Student: How does a nanobody hold on to a largely helical surface where acidic side chains, costly to bury without a partner, sit among greasy ones? The target is a bacterial YfcL family protein, and both chains are numbered sequentially.

Target: MQIERAENLLQWLLSEEDCENDDRRFYCSYLIAHTSLAMSDSVSDSNFFSTMAQSLLETLDKDKLSDQDKTGINSLWLEACDL

Starting nanobody: EVQLQASGGGLVQAGGSLRLSCAASGRTSRIKVMAWFRQAPGKEREFVTAISWSDGSTSYTDSVKGRFTISRDNAKNTVYLEMNSLKPEDTAVYYCATAVHIRGGNVDALHQYAYWGQGTQVTVSS

Modelled complex:
């Protein structure tokens, strides 16, 4: 179980995506995409979390998201890291 | 959750045609966009085409415009990719993907697609 935290994070995000708030659903969907790709490339939880952090740093600017969306995604990522 | 099943790949000679299918199941009512990406050996996964679920508008990467057509069948929750005038450089694993939200107008952004199929191999011989 070398990526158990990553698997728990994915399951938590899938559950949280089932909510009424449109913004939070988008933030969850965005992190699910990153998580799925990072898990396929990772051999350990440490490697997974490093990959996620770098991927988010790069893509939040590239995707030209609003400041509100960037803040929301980062806030959700901090929640996810406390799992 | 949305599950995607891609099919229809195969071996074809240059100039030939193929039709790919991608069937969605699960929470399909939340789908906003379905897209095809492809990945050739040794290369990064790249955007091919997308179709909006609400209004049917389409987007294509330049290298496939005029040759590929994306379409949908809402009753079957399925998208199709008609590939004509195939070239050896179209050889790749083709992945369908779905987004439940797209923001910033970025239908070609890989990381806005939360759900992916397993892919189907398309091989175009010269």
């Amino acid at each position: 179980m070398q990526i158990e935290r990553a698997e728990n994070l994915l399951q938590w995000l899938l559950s949280e995506e089932d909510c009424e708030n449109d913004d939070r659903r988008f933030y969850c969907s965005y992190l699910i995409a990153h998580t799925s790709l990072a898990m396929s490339d990772s051999v350990s939880d440490s490697n997974f979390f490093s990959t996620m952090a770098q991927s988010l740093l790069e893509t939040l600017d590239k995707d030209k998201l609003s400041d509100q969306d960037k803040t929301g995604i980062n806030s959700l990522w901090l929640e996810a890291c406390d799992l | 959750e949305v599950q995607l099943q891609a099919s229809g790949g195969g071996l074809v000679q240059a100039g030939g045609s193929l039709r790919l299918s991608c069937a969605a199941s699960g929470r399909t009512s939340r789908i906003k966009v379905m897209a095809w990406f492809r990945q050739a050996p040794g290369k990064e996964r790249e955007f091919v085409t997308a179709i909006s679920w609400s209004d049917g508008s389409t987007s294509y990467t330049d290298s496939v415009k005029g040759r590929f057509t994306i379409s949908r069948d809402n009753a079957k929750n399925t998208v199709y990719l008609e590939m004509n005038s195939l070239k050896p450089e179209d050889t790749a694993v083709y992945y369908c993907a779905t987004a439940v939200h797209i923001r910033g107008g970025n239908v070609d952004a890989l990381h806005q697609y939360a759900y992916w199929g397993q892919g189907t191999q398309v091989t175009v011989s010269s």

Tutor: All structures and outcomes here are computed predictions, not measurements. Initially, the binder's CDR1 arginines reach target Glu17 and Asp18, while CDR3 stretches across the helices, from target Leu14 to Asp69. Each variant is built on the running best and compared with it.

Student: What does A114F do in CDR3?

Tutor: Predicted affinity decreases sharply. Binder Ala114 sits against target Ser29 and Ile32, and with phenylalanine no reliable binding arrangement emerges. The ring probably needs more room than the helix allows.

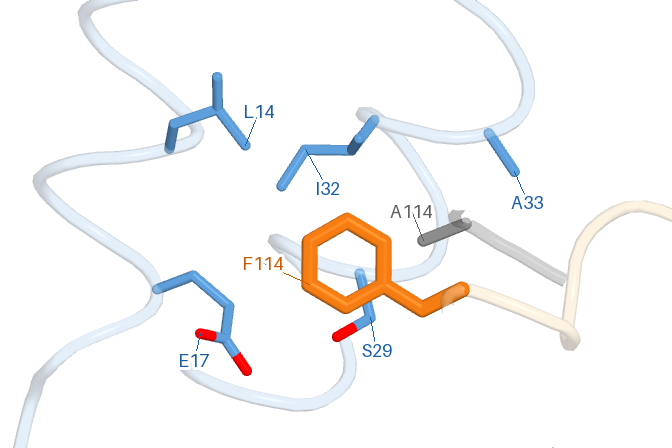
A114F near target Ser29 and Ile32, with the old side chain gray, the new one orange and target residues blue. Dashes in these pictures mark polar contacts in a single prediction; a bond that most other predictions lack is treated as absent in the text.

Student: And R103L+N106Q+L110I+H111K, all in CDR3?

Tutor: The predicted effect is strongly negative, and the complex becomes uncertain. In the running best, binder Arg103 forms salt bridges with target Asp23 and Asp69, and binder Asn106 hydrogen-bonds to the backbone of target Asp63. Binder His111 lies against target His34 and Leu37, which binder Leu110 only grazes. No single edit can be blamed from this variant.

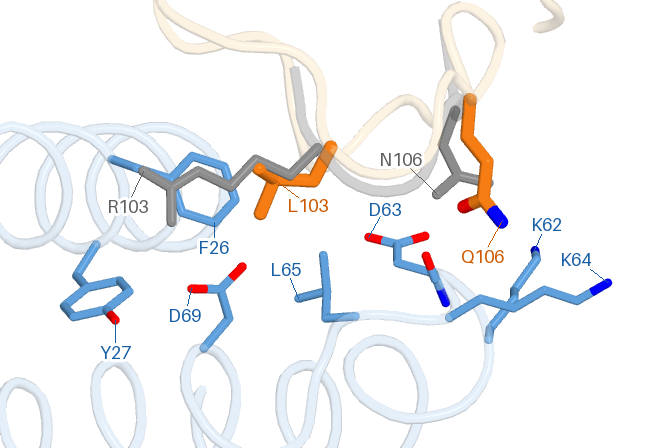
R103L+N106Q from this variant, overlaid on the earlier pose near target Phe26, Asp63 and Asp69.

Student: What about R103L alone?

Tutor: It is expected to reduce affinity greatly, again leaving no dependable pose. Arginine can lay its chain along target Phe26 while its charged tip pairs with the aspartates. Leucine offers only hydrocarbon, so the missing charge is a likely cause.

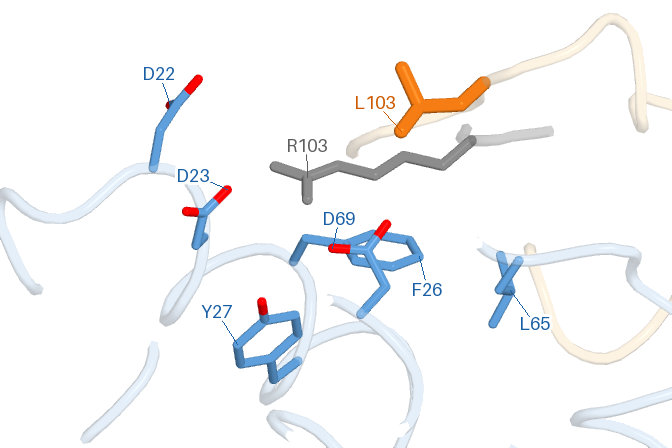
R103L overlaid on the earlier pose near target Asp23, Phe26 and Asp69.

Student: How does Q112F fare in the same loop?

Tutor: Predicted affinity increases, making this the running best. Binder Gln112 rests on target Tyr30, yet the phenylalanine finds no consistent partner. Instead, binder His111 leaves target Leu37 and gains Tyr30 and a hydrogen bond to Asp63, while binder Asn106 lets go of Asp63. The benefit may come from rearranging the loop.

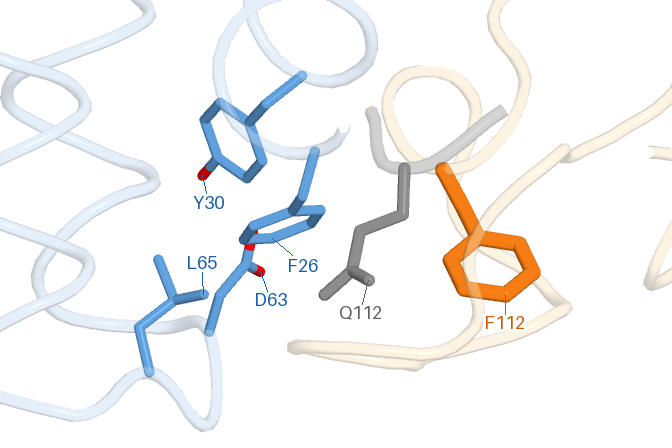
Q112F near target Phe26, Tyr30 and Asp63.

Student: What happens with H101F, also in CDR3?

Tutor: The predicted effect is negative. Both rings lie against target Arg25 and Phe26, and phenylalanine adds Ser29, but it cannot make histidine's hydrogen bond to the Phe26 backbone. Binder His111 also loses target Asp63. Those polar losses may outweigh the new contacts, including binder Asn106 reaching target Lys64.

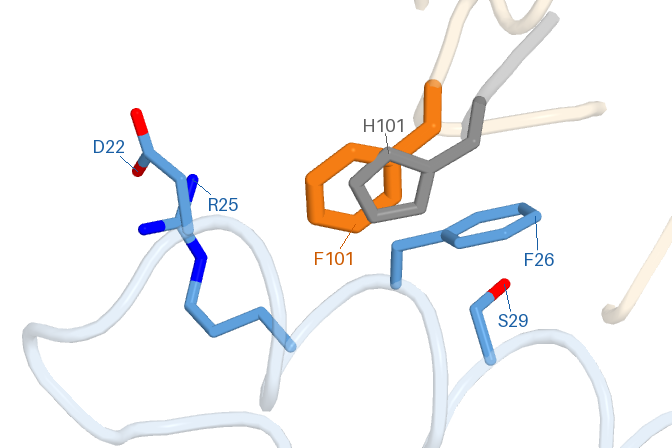
H101F near target Arg25, Phe26 and Ser29.

Student: And Y115I, at the end of CDR3?

Tutor: There is a large decrease in predicted affinity. Binder Tyr115 covers target Leu14 and hydrogen-bonds to Glu17, whereas isoleucine holds neither. It apparently lacks both the reach and the polar tip this mixed patch calls for.

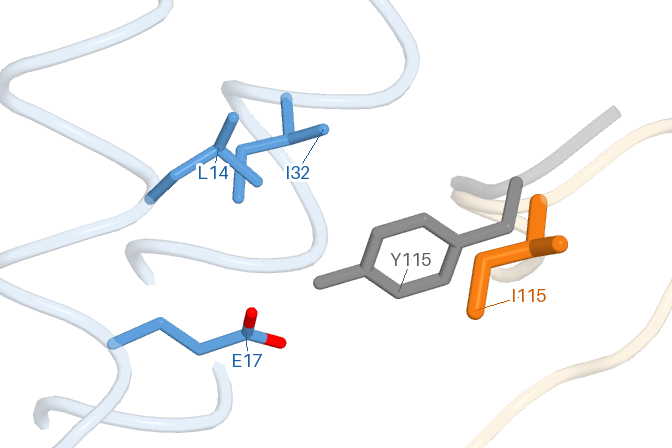
Y115I near target Leu14, Glu17 and Ile32.

Student: What does H111L do in CDR3?

Tutor: It is expected to enhance affinity and joins Q112F in the running best. Leucine gives up histidine's contacts with target Tyr30, Thr59 and Asp63, hydrogen bond included, and settles against Ala33, His34 and Leu37. That largely nonpolar patch plausibly suits it better. Binder Arg103 also gains a hydrogen bond to the backbone of target Asp22.

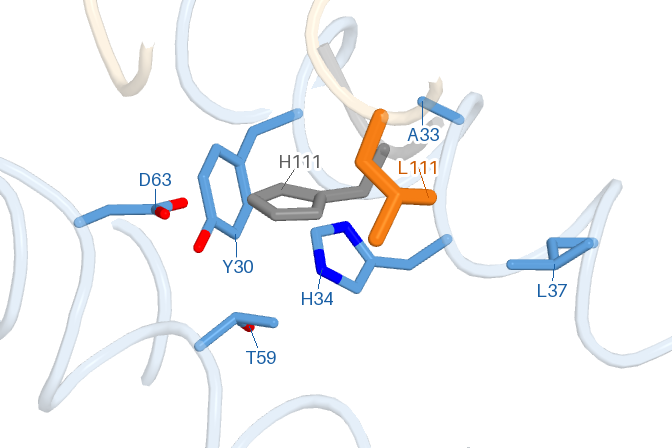
H111L near target Ala33, His34, Leu37 and Asp63.

Student: How about R27K+V100Q+A109S, spanning CDR1 and CDR3?

Tutor: The predicted effect is positive, and all three carry forward. Binder Lys27 keeps the salt bridge to target Asp18, though without arginine's packing. Binder Gln100, like the valine, only brushes target Glu17, and position 109 has no lasting contact either way. Some contacts vanish elsewhere, including that bond to target Asp22, so the contacts do not explain the gain.

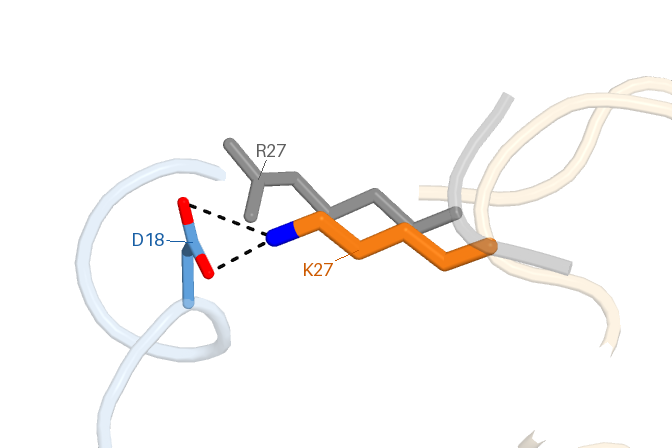
R27K beside target Asp18.

Student: What comes of K27R+Q100A+G105E, in the same loops?

Tutor: Predicted affinity decreases. The salt bridge from binder position 27 to target Asp18 survives, while Ala100 loses the faint touch on target Glu17. Binder Gly105 skims target Asp63, and its replacement skims Lys64. An added acid near Asp63 could be unfavorable, but the edits cannot be separated.

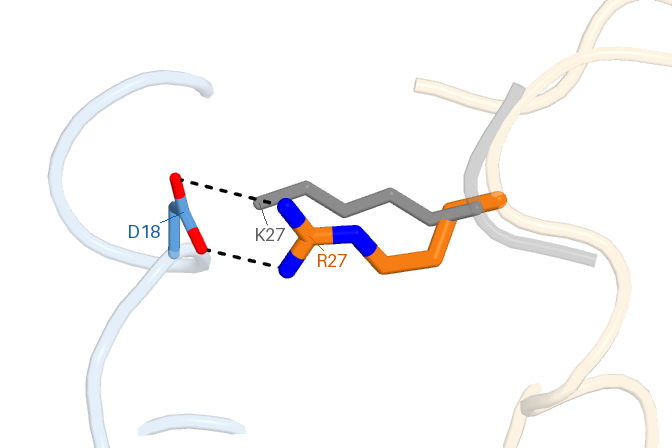
K27R beside target Asp18.

Student: And L111F+Y113L+Y115A, within CDR3?

Tutor: Together they are expected to reduce affinity severely, with no credible pose remaining. Alanine cannot reproduce binder Tyr115's hold on target Leu14 and Glu17. Phenylalanine might also crowd target His34 and Leu37, and binder Tyr113, lightly touching target Ala33, loses its ring. Any of these could contribute.

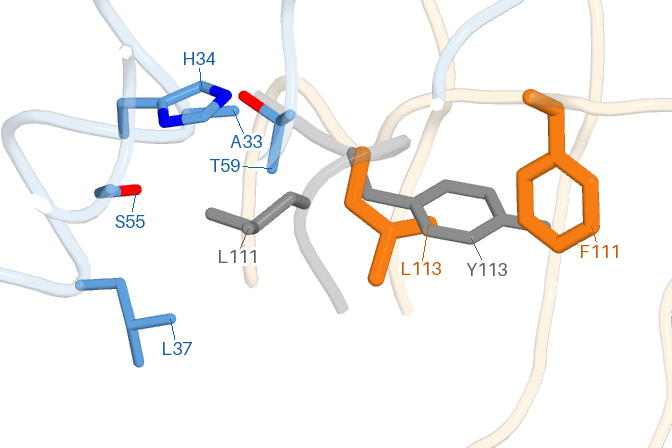
L111F+Y113L from this variant, overlaid on the earlier pose near target Ala33, His34 and Leu37.

Student: What about K27R+G105L+L110E+L111H, in CDR1 and CDR3?

Tutor: Their predicted effect is negative. Binder Arg27 regains packing on target Asp18, Leu105 has no stable partner, and Glu110 now lies against target Leu37. Binder His111 trades Leu37 for target Thr59 and Asp63, recovering its hydrogen bond. The result fits the earlier preference for leucine there, although a charge against target Leu37 may also cost something.

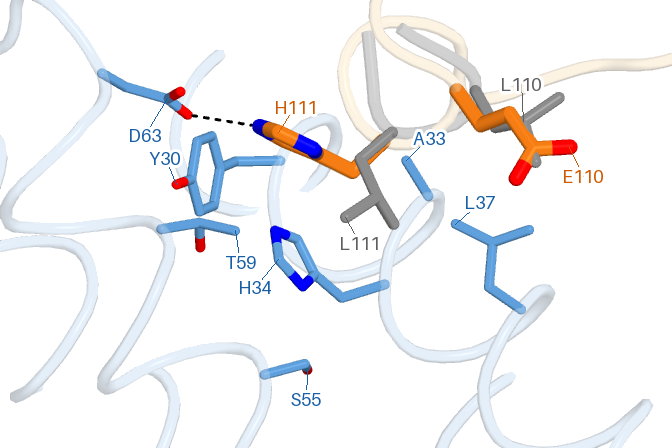
L111H+L110E near target His34, Leu37, Thr59 and Asp63.

Student: How does S52E+D55S+G104A+N106D do, across CDR2 and CDR3?

Tutor: Predicted affinity increases, and this becomes the running best. Binder positions 52, 55 and 106 make no sustained target contact before or after. Binder Ala104 rests on target Asp63 and Leu65, which glycine only skimmed, and binder Gly105 now makes a backbone-to-backbone hydrogen bond with Asp63. The methyl may fill a gap and steady the loop, though no variant isolates it.

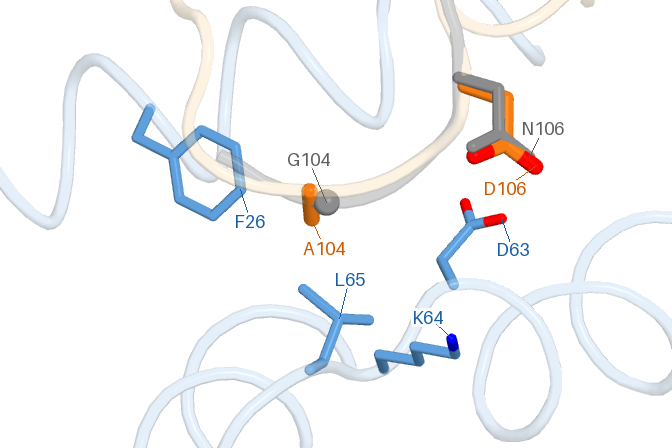
G104A+N106D near target Asp63, Lys64 and Leu65.

Student: And the CDR3 set A104E+L111I+Y113W+Y115I?

Tutor: The predicted effect is heavily negative, and the binder has no well-defined placement. Glutamate replaces the methyl beside target Asp63 and Leu65, inviting repulsion, while side chains change shape near target Leu37 and Ala33. Y115I, already damaging alone, removes the tyrosine serving target Leu14 and Glu17, so the other edits cannot be judged individually.

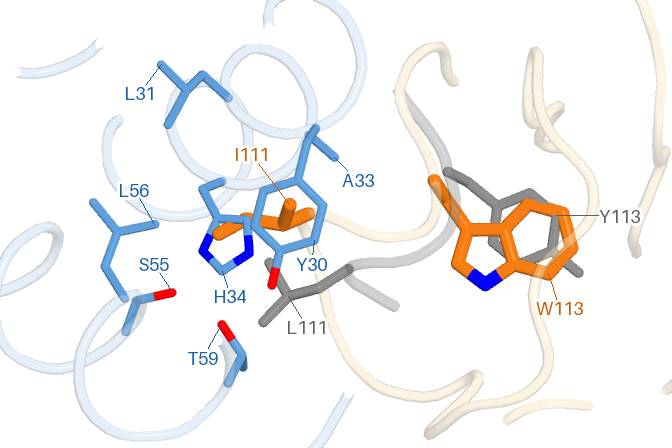
L111I+Y113W from this variant, overlaid on the earlier pose near target Tyr30, Ala33 and His34.

Student: What does G105P do to CDR3?

Tutor: It is expected to reduce affinity. Binder Gly105's backbone hydrogen bond with target Asp63 gives way to a glancing contact. Proline has no amide hydrogen and restricts the backbone, and either feature could break that bond.

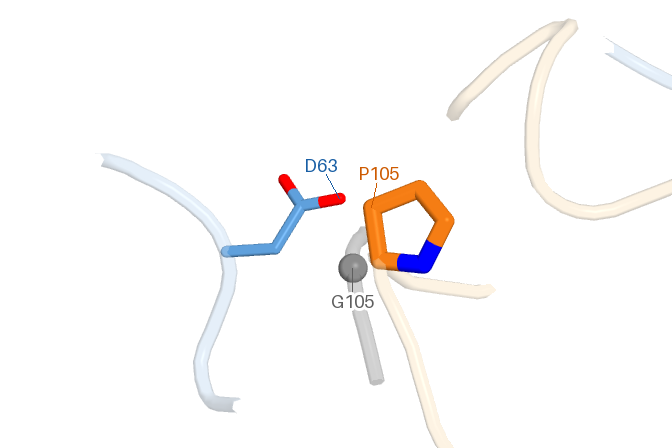
G105P beside target Asp63.

Student: And G105D?

Tutor: Predicted affinity decreases steeply. The backbone bond disappears again, and now a carboxylate sits close to target Asp63. Repulsion between like charges may explain why aspartate fares worse than proline.

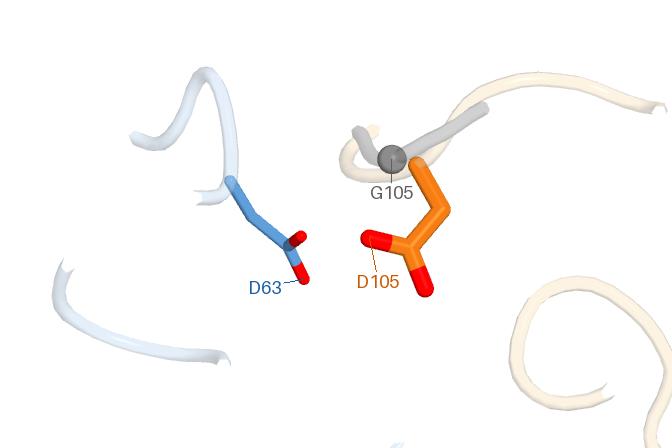
G105D beside target Asp63.

Student: What about Y113R, further along CDR3?

Tutor: It has a large negative predicted effect, leaving no trustworthy pose. Binder Tyr113 makes only marginal contact with target Ala33, so its target contacts do not account for this. The ring may instead support the loop's own shape.

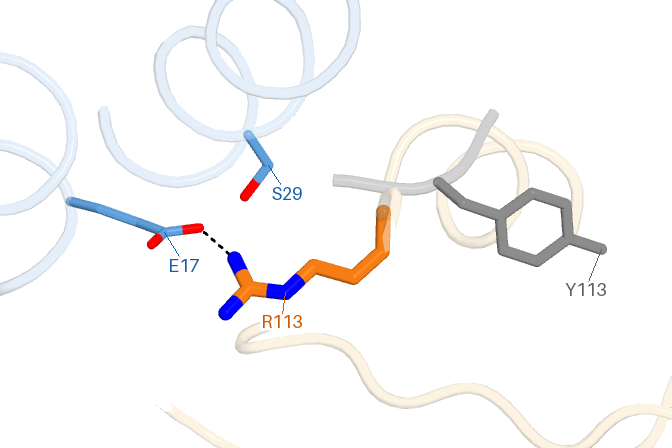
Y113R with target Glu17 and Ser29.

Student: How does Q100N fare, near the start of CDR3?

Tutor: Predicted affinity is essentially unchanged, so the running best keeps Gln100. Both amides merely brush target Glu17 and Ser29, and shortening so peripheral a side chain seems to matter little.

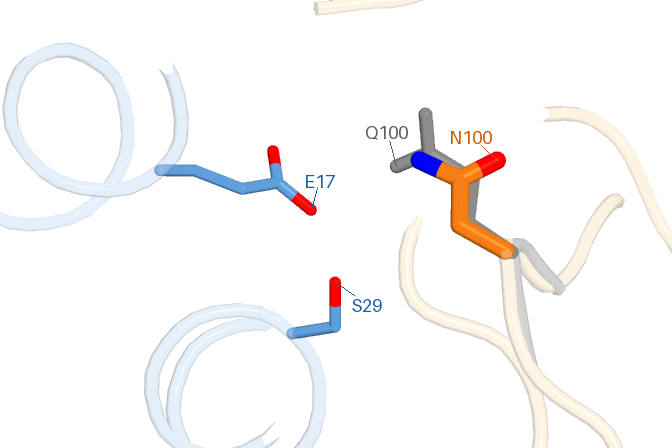
Q100N near target Glu17 and Ser29.

Student: Which design is best overall?

Tutor: The one carrying R27K+S52E+D55S+V100Q+G104A+N106D+A109S+H111L+Q112F. Its predicted affinity is far higher than the starting nanobody's, and its interface is modelled with confidence.

Final nanobody: EVQLQASGGGLVQAGGSLRLSCAASGKTSRIKVMAWFRQAPGKEREFVTAIEWSSGSTSYTDSVKGRFTISRDNAKNTVYLEMNSLKPEDTAVYYCATAQHIRAGDVDSLLFYAYWGQGTQVTVSS

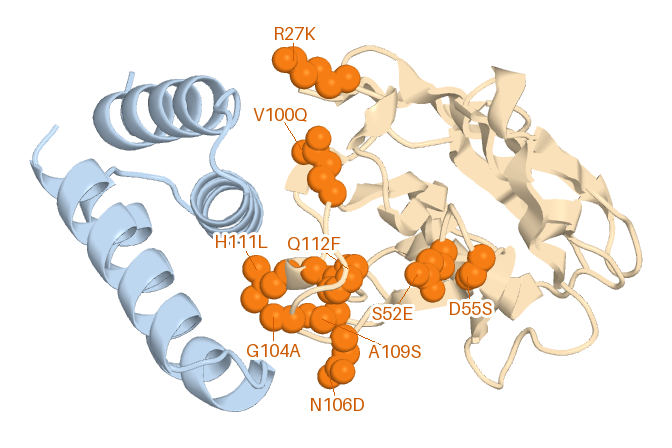
The final complex, with the target pale blue, the binder pale orange and side chains that differ from the start as orange spheres.

Student: So what does this target want from a binder?

Tutor: The predictions favor a CDR3 that matches each patch's chemistry. Binder Arg103 supplies positive charge to target Asp23 and Asp69, and binder Tyr115 offers a ring to target Leu14 and a hydrogen bond to Glu17. Leucine suits binder position 111, against target His34 and Leu37, while histidine is preferred to phenylalanine at 101, beside target Phe26. In CDR1, a basic residue at 27 pairs with target Asp18.

Tight spots appear to need small residues: binder Ala114 against target Ile32, and binder Ala104 and Gly105 at target Asp63. The predictions also favor binder Phe112 and Tyr113 despite little direct contact. They argue against bulk at binder position 114, proline or an acid at 105, arginine at 113, and trading Arg103 or Tyr115 for a purely aliphatic side chain.